HrpV is a Pseudomonas protein associated with type III secretion. The target sequence, which may represent just one domain, was: MSARNTDKAQFYAEVVAGRPAIWEIAAGVAFCTRRECLDWGLALQVDWHSLGPSQLGDALERRFDDPERYNDYFLFLDSRRDFVVWHCLPGELDTAALDEISAHQLQLMGLEHLGEGLARH

The site combined helices, strands and loops, with aromatic and aliphatic side chains lying among charged ones. The starting design was a 68-residue minibinder that met it with two helices: SVDEAIEDVKQAIDILEQIIDAITKFLEKAEKKGQKVSEKDKYFLKNLLVNGIKLVIEKIEKLIEALQ

In silico complex, binder last:
Amino acid sequence: MSARNTDKAQFYAEVVAGRPAIWEIAAGVAFCTRRECLDWGLALQVDWHSLGPSQLGDALERRFDDPERYNDYFLFLDSRRDFVVWHCLPGELDTAALDEISAHQLQLMGLEHLGEGLARH
Amino acid sequence: SVDEAIEDVKQAIDILEQIIDAITKFLEKAEKKGQKVSEKDKYFLKNLLVNGIKLVIEKIEKLIEALQ
């Protein structure tokens, strides 16, 4: 029982093992695993009340302006109206794939600075 | 309170406006490039609009309740 913590390595271990996991990286901002359309995936979720003034609009623009990089990232409002950036997990999953997917999710949301702290662990 | 409900309505409208603005910019760029909008992008745009509208409606309903 460790999926609800602040440790990147522990979260990645749970995700690679195929277990449900959630990791709050800042107030109202969390990585989690979620199934969408029968596919297991990694989600970056931002609570509705935590969204900055142009954060959602800027994320959508980044997604649409660079399809080569972001084509397989799904951006949506979920049933709780949280903003979600989701990407399916590959069949052969390792930490390098998680690093790449999570970094792109942070880039879309303009939260790259949170990733700098995470990368040191 | 009524004041908190009003602010929630304003925030929901702002979110919907951001969605509409982003969609408008995307469609303008696709038209200029002569590109068709993919089925994947249509799904995204529909989801964003529908849930943005639902959010605004939900907050308006809360404001009406607060006025009673």
């Amino acid at each position: 029982m460790s999926a609800r913590n602040t440790d990147k390595a522990q979260f990645y271990a749970e995700v690679v093992a195929g277990r449900p996991a959630i990791w709050e990286i800042a107030a109202g901002v969390a990585f989690c695993t979620r199934r969408e359309c029968l596919d297991w995936g990694l989600a970056l979720q931002v609570d509705w009340h935590s969204l900055g003034p142009s954060q959602l609009g800027d994320a959508l623009e980044r997604r649409f302006d660079d399809p080569e990089r972001y084509n397989d990232y799904f951006l949506f409002l979920d049933s709780r109206r949280d903003f979600v950036v989701w990407h399916c997990l590959p069949g052969e999953l390792d930490t390098a794939a998680l690093d790449e997917i999570s970094a792109h999710q942070l880039q879309l949301m303009g939260l790259e600075h949170l990733g700098e702290g995470l990368a040191r662990h | 309170s009524v004041d908190e409900a009003i602010e929630d309505v304003k925030q929901a409208i702002d979110i919907l406006e951001q969605i509409i603005d982003a969609i408008t910019k995307f469609l303008e760029k696709a038209e200029k490039k002569g590109q068709k909008v993919s089925e994947k992008d249509k799904y995204f745009l529909k989801n964003l609009l529908v849930n943005g509208i639902k959010l605004v409606i939900e907050k308006i309903e809360k404001l009406i309740e607060a006025l009673q």

The binder's first helix ran from the target's Trp48, past the backbone around Pro53 and Gly57, to Phe64 and Asp65. Its second helix touched target strand residues, including Phe74, Leu77 and Arg81, and returned to Trp48. Every structure here was computed, and every outcome reflects a prediction about the interface rather than a measurement.

## Variant 1: position 47

The first swap put lysine in place of the binder's Asn47, which only grazed the target's Phe76 and Leu77. This variant came out far ahead of the start in the prediction and became the best design so far.

Lys47 formed a salt bridge with the target's Glu36 and rested against Phe76. Nearby, the binder's Tyr43, Phe44 and Leu48 gained contacts with target residues Cys37, Phe76 and Phe83, respectively. A longer side chain probably helped seat this stretch of helix, though the contributions of charge and packing could not be separated.

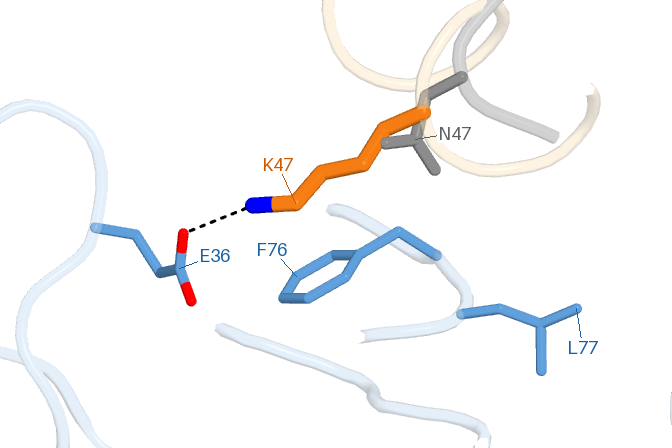
Lysine (orange) in place of Asn47 (gray), with the target's Glu36, Phe76 and Leu77 in blue. Throughout, dashed lines are the polar contacts of just the one model drawn; a bond that most other predictions lack is treated as absent in the text.

## Variant 2: position 44

Proline went in place of the binder's Phe44, whose ring lay against the target's Cys37, Phe74 and Phe76. The result was a far poorer predicted binder than the best design so far.

Pro44 scarcely reached Phe74, and the binder's Tyr43 and Lys47 lost their contacts too. Proline both removes the ring and tends to distort a helix, which may explain why the damage spread.

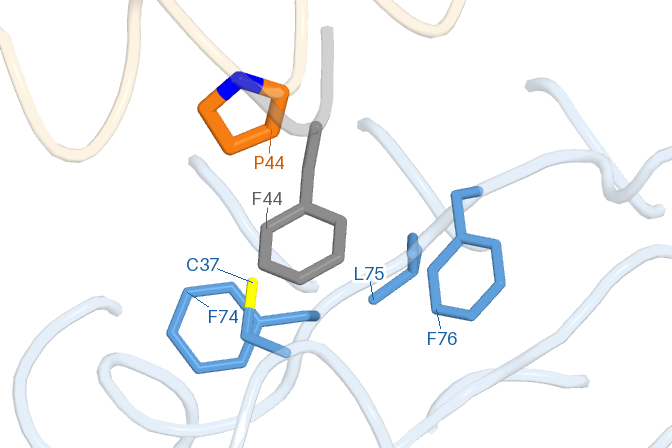
Proline in place of Phe44, beside the target's Cys37, Phe74, Leu75 and Phe76.

## Variant 3: position 43

This variant carried arginine in place of the binder's Tyr43, which leaned on the target's Cys37. It fell far behind in the prediction.

Arg43 found no stable partner, the binder's Lys47 lost its salt bridge and packing, and its Leu48 parted from the target's Phe83. The tyrosine ring seemed to steady this region in a way that a flexible, charged chain could not.

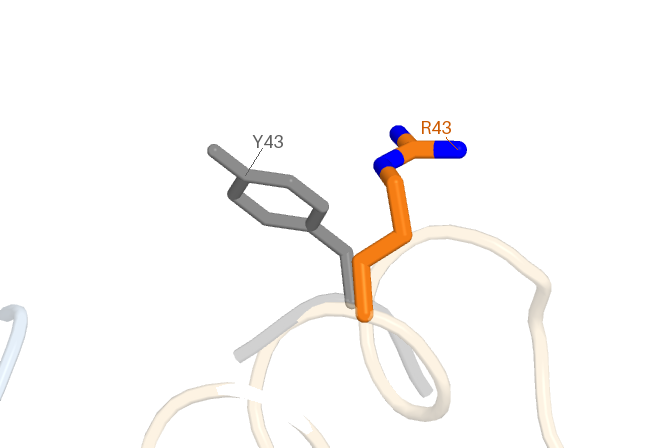
Arginine in place of Tyr43, with the earlier binder overlaid on the new pose and no target residue near enough to draw.

## Variant 4: position 55

Next came methionine in place of the binder's Leu55, which touched the target's Trp48 and Arg81. The prediction hardly moved, and leucine stayed.

Met55 touched the same residues, although the binder's Leu48 lost contact with the target's Phe83. These similarly sized hydrophobic side chains apparently did the same job.

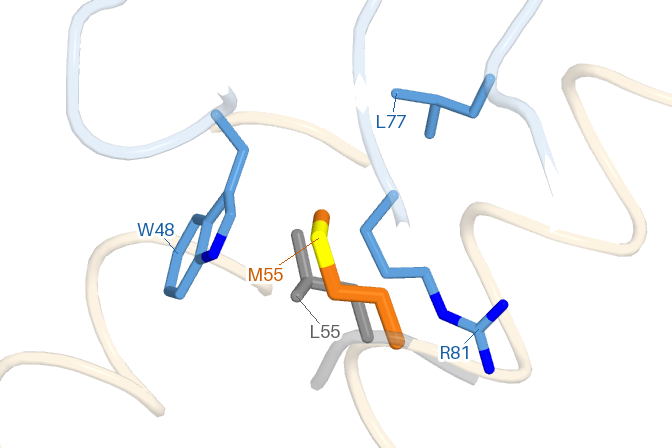
Methionine in place of Leu55, near the target's Trp48, Leu77 and Arg81.

## Variant 5: position 18

The binder's Gln18 lay against the target's Ser54 and Gly57 and hydrogen-bonded to the Gly57 backbone. With alanine in place of Gln18, the design was a poorer predicted binder.

Ala18 touched the target's Pro53 instead. The binder's Ile15 gained packing, but its Asp8 and Gln11 lost hydrogen bonds. Glutamine's amide probably helped hold the first helix in position, something a methyl group could not do.

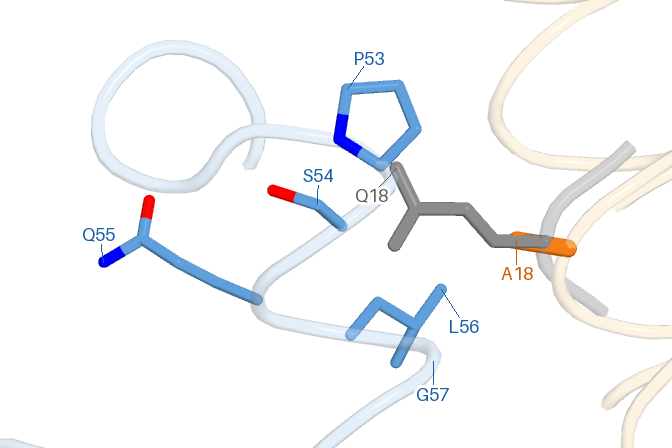
Alanine in place of Gln18, alongside target residues Pro53 through Gly57.

## Variant 6: position 11

Lysine was tried in place of the binder's Gln11, which packed against the target's Trp48 and His49 and hydrogen-bonded to their backbone. It came out ahead in the prediction, so Lys11 joined Lys47 in the best design so far.

Lys11 kept the packing and now bonded to the target backbone at His49 and Leu51. Its longer reach and charged tip may have suited those carbonyl oxygens. Elsewhere, the target's Glu61 lost both a salt bridge with the binder's Lys25 and a potentially repulsive approach by the binder's Asp21.

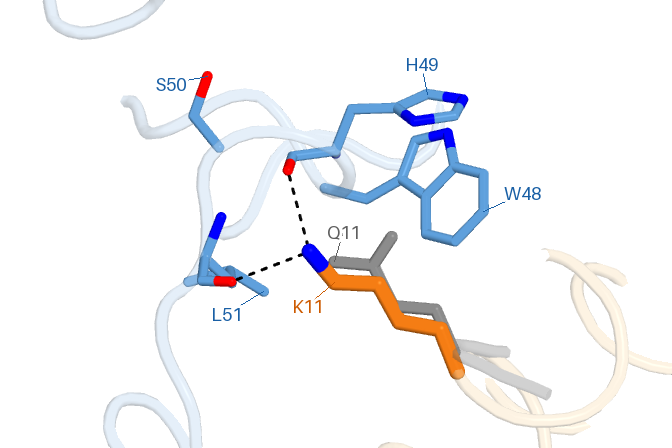
Lysine in place of Gln11, with the target's Trp48, His49, Ser50 and Leu51.

## Variant 7: position 12

This swap put valine in place of the binder's Ala12, which just brushed the target's Trp48. The two designs were about level in the prediction, and alanine was retained.

Val12 made fuller contact with Trp48. Several binder residues already touched that ring, so more packing perhaps had little to add.

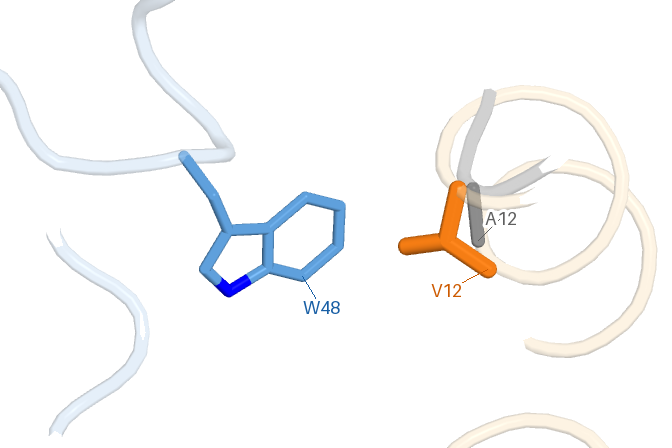
Valine in place of Ala12, next to the target's Trp48.

## Variant 8: position 51

The binder's Asn51 touched the target's Leu77 and Asp78 and hydrogen-bonded to the Leu77 backbone. Tryptophan in place of Asn51 left predicted binding essentially unchanged and was not kept.

The large ring spread over the target's Leu77, Asp78, Ser79 and Arg81 but gave up the hydrogen bond. Broader packing may have roughly repaid that loss.

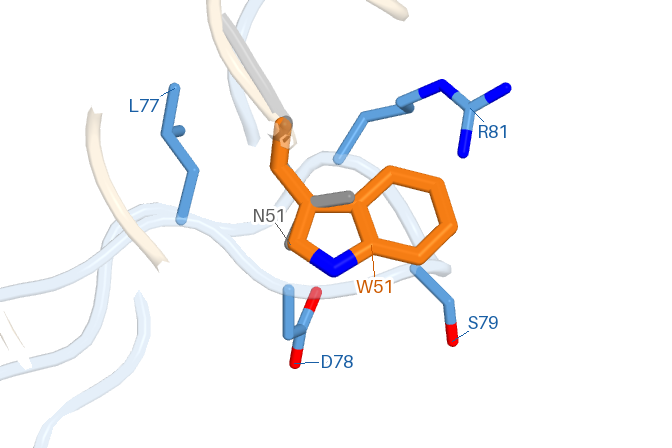
Tryptophan in place of Asn51, with the target's Leu77, Asp78, Ser79 and Arg81.

## Variant 9: positions 22 and 59

Two binder swaps came together: glycine in place of Ala22, which touched the target's Leu60, and glutamine in place of Lys59, which touched its Trp48. The pair made a better predicted binder, and both were carried forward.

Gly22 only skimmed the target's Leu60 and Phe64, while Gln59 stayed against Trp48. The binder's Ile15 and Ile19 gained packing with the target's Leu51 and Leu77, respectively, and the binder's Gln18 bonded to the target backbone at Pro53. The first helix may have settled differently, but neither swap could be credited alone.

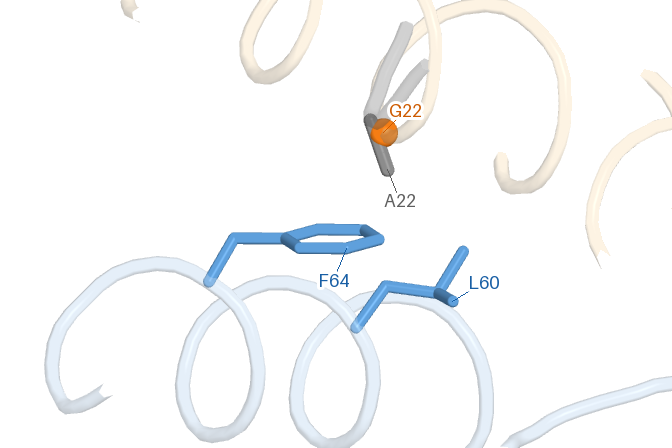
Glycine in place of Ala22, near the target's Leu60 and Phe64.

## Variant 10: position 8

Tyrosine went in place of the binder's Asp8, which rested on the target's Trp48 and hydrogen-bonded to His49. The prediction put it on a par with the best design so far, which kept aspartate.

Tyr8 packed against both target residues without the hydrogen bond, and the binder's Lys11 gained contacts nearby. This looked like an even exchange of polar contact for packing.

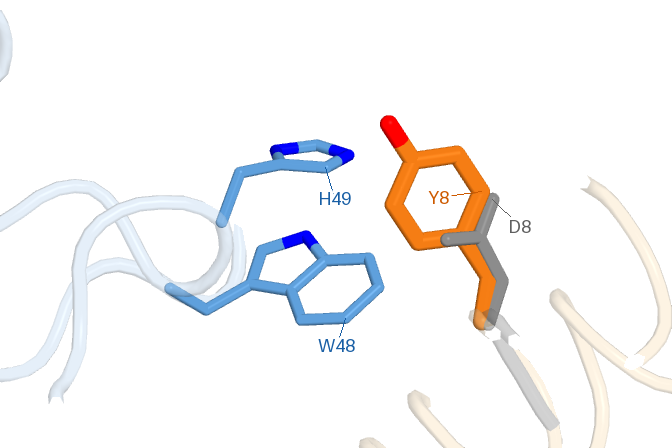
Tyrosine in place of Asp8, beside the target's Trp48 and His49.

## Variant 11: position 59

Here leucine stood in place of the binder's Gln59, a neighbor of the target's Trp48. It came out neither ahead nor behind in the prediction, so glutamine remained.

Leu59 also lay against Trp48, while the binder's Ile15 and Ile19 lost some packing and its Asn51 gained some. A more hydrophobic side chain seemed to offer no net advantage here.

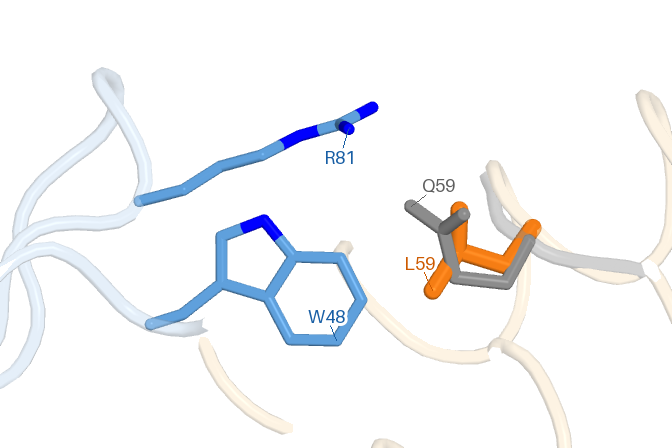
Leucine in place of Gln59, with the target's Trp48 and Arg81.

## Variant 12: position 48

The binder's Leu48 sat among the target's Leu60, Phe76 and Phe83. Putting tyrosine in place of Leu48 produced a much poorer predicted binder.

Tyr48 kept those neighbors and added the target's Leu77, but the binder's Ile19 lost its hold on target residues Leu56 and Leu77. The bulkier ring, with its polar hydroxyl, probably fitted this hydrophobic patch badly and displaced the packing around it.

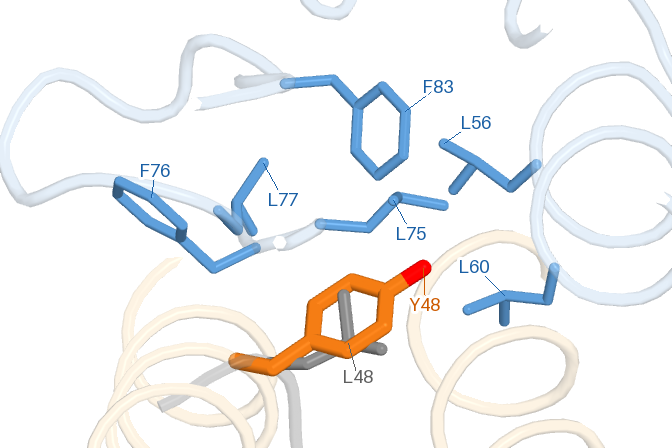
Tyrosine in place of Leu48, among target residues including Leu56, Leu60, Phe76, Leu77 and Phe83.

## Variant 13: position 18

This variant had leucine in place of the binder's Gln18, which by now bonded to the target backbone at Pro53 and Gly57 while touching Ser54. It came out behind in the prediction.

Leu18 packed against the target's Leu56, but its side chain could form no hydrogen bonds. Since alanine had also fallen behind, the likely need here was a polar tip, which bulk could not replace.

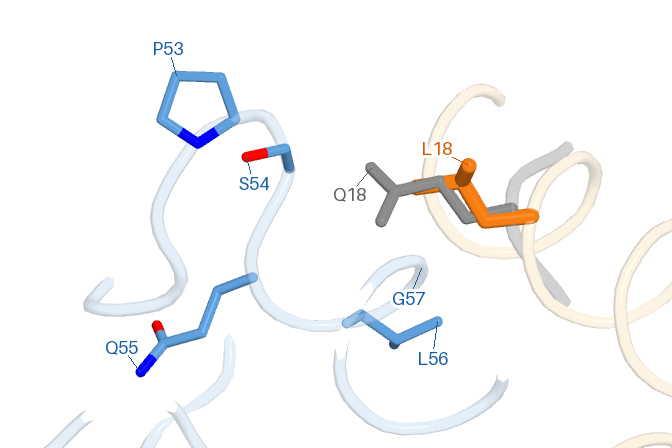
Leucine in place of Gln18, alongside target residues Pro53 through Gly57.

## Variant 14: positions 44 and 47

The binder received valine in place of Phe44 and isoleucine in place of Lys47. The phenylalanine had touched the target's Glu36, Cys37, Phe74, Phe76 and Trp86, while the lysine had paired with Glu36 and leaned on Phe76. In the prediction, this variant landed far behind.

Val44 only grazed the target's Phe74 and Leu75, and Ile47 made no lasting contact. Losing the ring was a plausible cause, as with proline, but either swap could have contributed, and both new residues are beta-branched, a shape that helices disfavor.

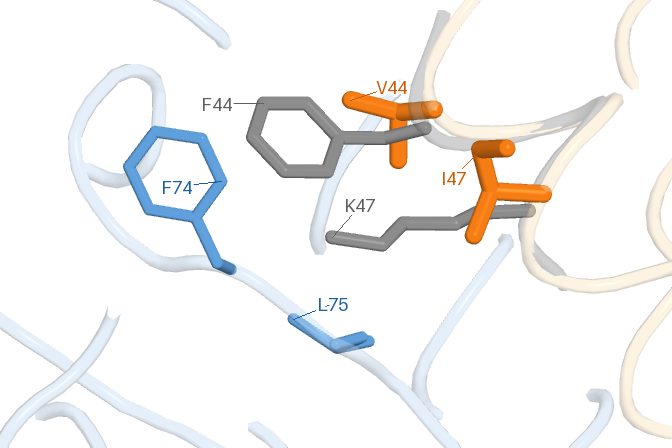
Valine in place of Phe44 and isoleucine in place of Lys47, near the target's Phe74 and Leu75, with the earlier binder overlaid on the new pose.

## Variant 15: position 12

Glutamine was tried in place of the binder's Ala12, at the fringe of the target's Trp48. A poorer predicted binder resulted.

Gln12 itself still hardly touched Trp48. The binder's Lys11, Ile15 and Leu55 each lost some packing, and its Lys62 came near the similarly charged Arg81 of the target. Given that valine was tolerated, a longer polar chain may have unsettled its neighbors.

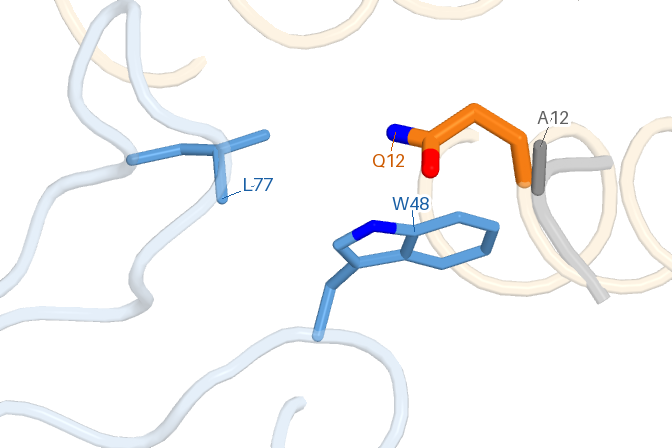
Glutamine in place of Ala12, with the target's Trp48 and Leu77.

## Variant 16: position 54

Glutamate in place of the binder's Lys54 reversed the charge of a residue lying against the target's Arg81. Predicted binding stayed about the same, and lysine was kept.

Glu54 formed a salt bridge with Arg81, so the contacts alone did not explain the lack of gain. One possibility is that the attraction only repaid the cost of shedding water from both charges.

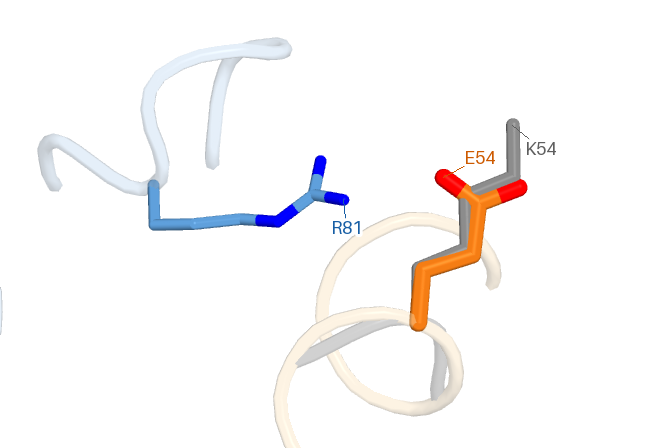
Glutamate in place of Lys54, beside the target's Arg81.

## Variant 17: positions 26 and 47

This binder combined lysine in place of Phe26 with leucine in place of Lys47. The former ring had touched the target's Phe64, and Lys47 had engaged the target's Glu36 and Phe76. The variant finished level in the prediction, and neither swap was adopted.

Lys26 still reached Phe64, and Leu47 packed against Phe76 without a salt bridge. This suggested that packing mattered at position 47 and charge might be dispensable, although the two swaps could have offset each other.

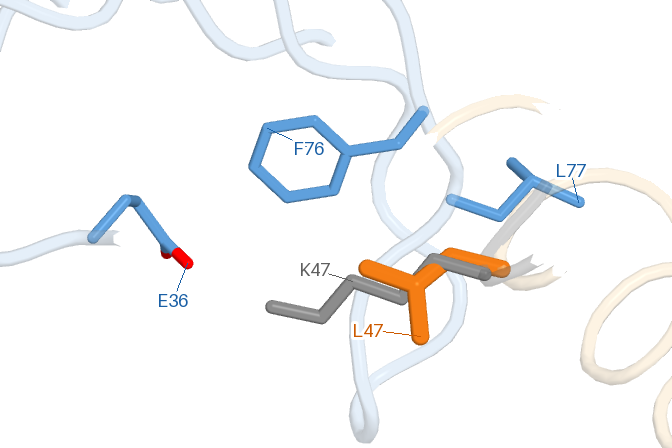
Leucine in place of Lys47, with the target's Glu36, Phe76 and Leu77.

## Variant 18: positions 47 and 51

Tyrosine went in place of the binder's Lys47, and phenylalanine in place of its Asn51. The lysine had contacted the target's Glu36 and Phe76, while the asparagine had hydrogen-bonded to the target's Arg81 and Leu77 backbone. Together the swaps came out behind in the prediction.

Tyr47 merely brushed Phe76 and Leu77, and Phe51 covered target residues Leu77 through Ser79 without hydrogen bonds. Because tryptophan had been tolerated at position 51, lost contact at 47 seemed the likelier cause, though neither swap was tested alone.

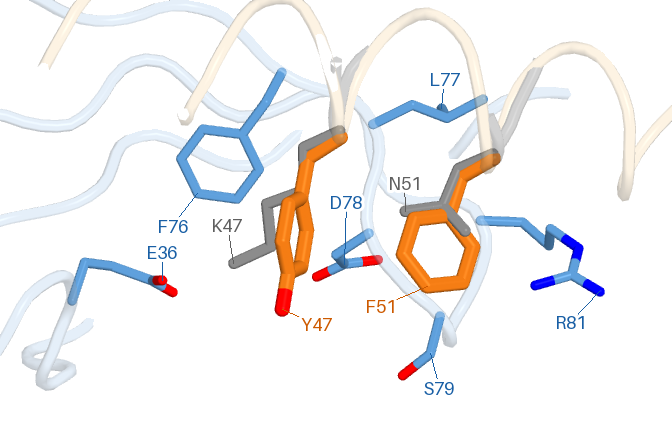
Tyrosine in place of Lys47 and phenylalanine in place of Asn51, near target residues including Glu36, Phe76, Leu77 and Arg81.

## What the predictions favored

The best design overall was variant 9, a far better predicted binder than the start, with a confidently modelled interface. It carried Lys11, Gly22, Lys47 and Gln59: SVDEAIEDVKKAIDILEQIIDGITKFLEKAEKKGQKVSEKDKYFLKKLLVNGIKLVIEQIEKLIEALQ

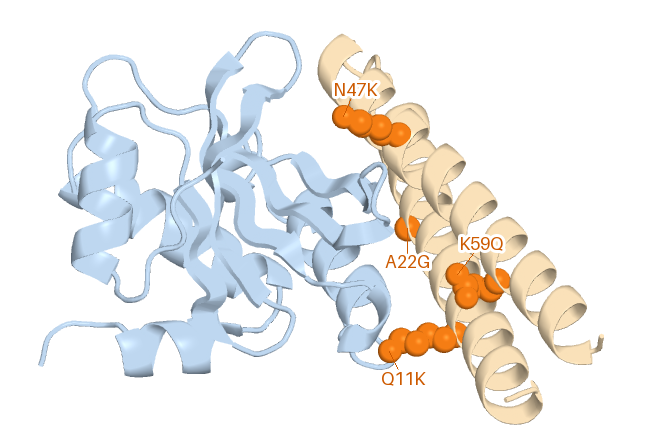
The final complex, with the target in pale blue, the binder in pale orange and the side chains that differ from the start as orange spheres.

On the binder's second helix, the predictions favored aromatic rings at 43 and 44, the first against the target's Cys37 and the second reaching its Phe74 and Phe76. Position 48 suited a leucine fitted among the target's Leu60, Phe76 and Phe83. Position 47 called for a side chain able to lie against Phe76. Lysine did so while pairing with the target's Glu36, and leucine held level in a double swap.

On the first helix, the predictions favored long hydrogen-bond donors that reached the target's backbone: lysine at 11 and glutamine at 18. Glycine at 22 and the second helix's glutamine at 59 were favored as a pair. Binder positions 8, 51, 54, 55 and 59 each accepted an alternative with little predicted effect, even when it added packing or a salt bridge.

The binder changes to avoid, by these predictions, were losing the rings at 43 or 44, putting a bulky polar ring at 48, removing the amide at 18, and placing a long polar chain at 12.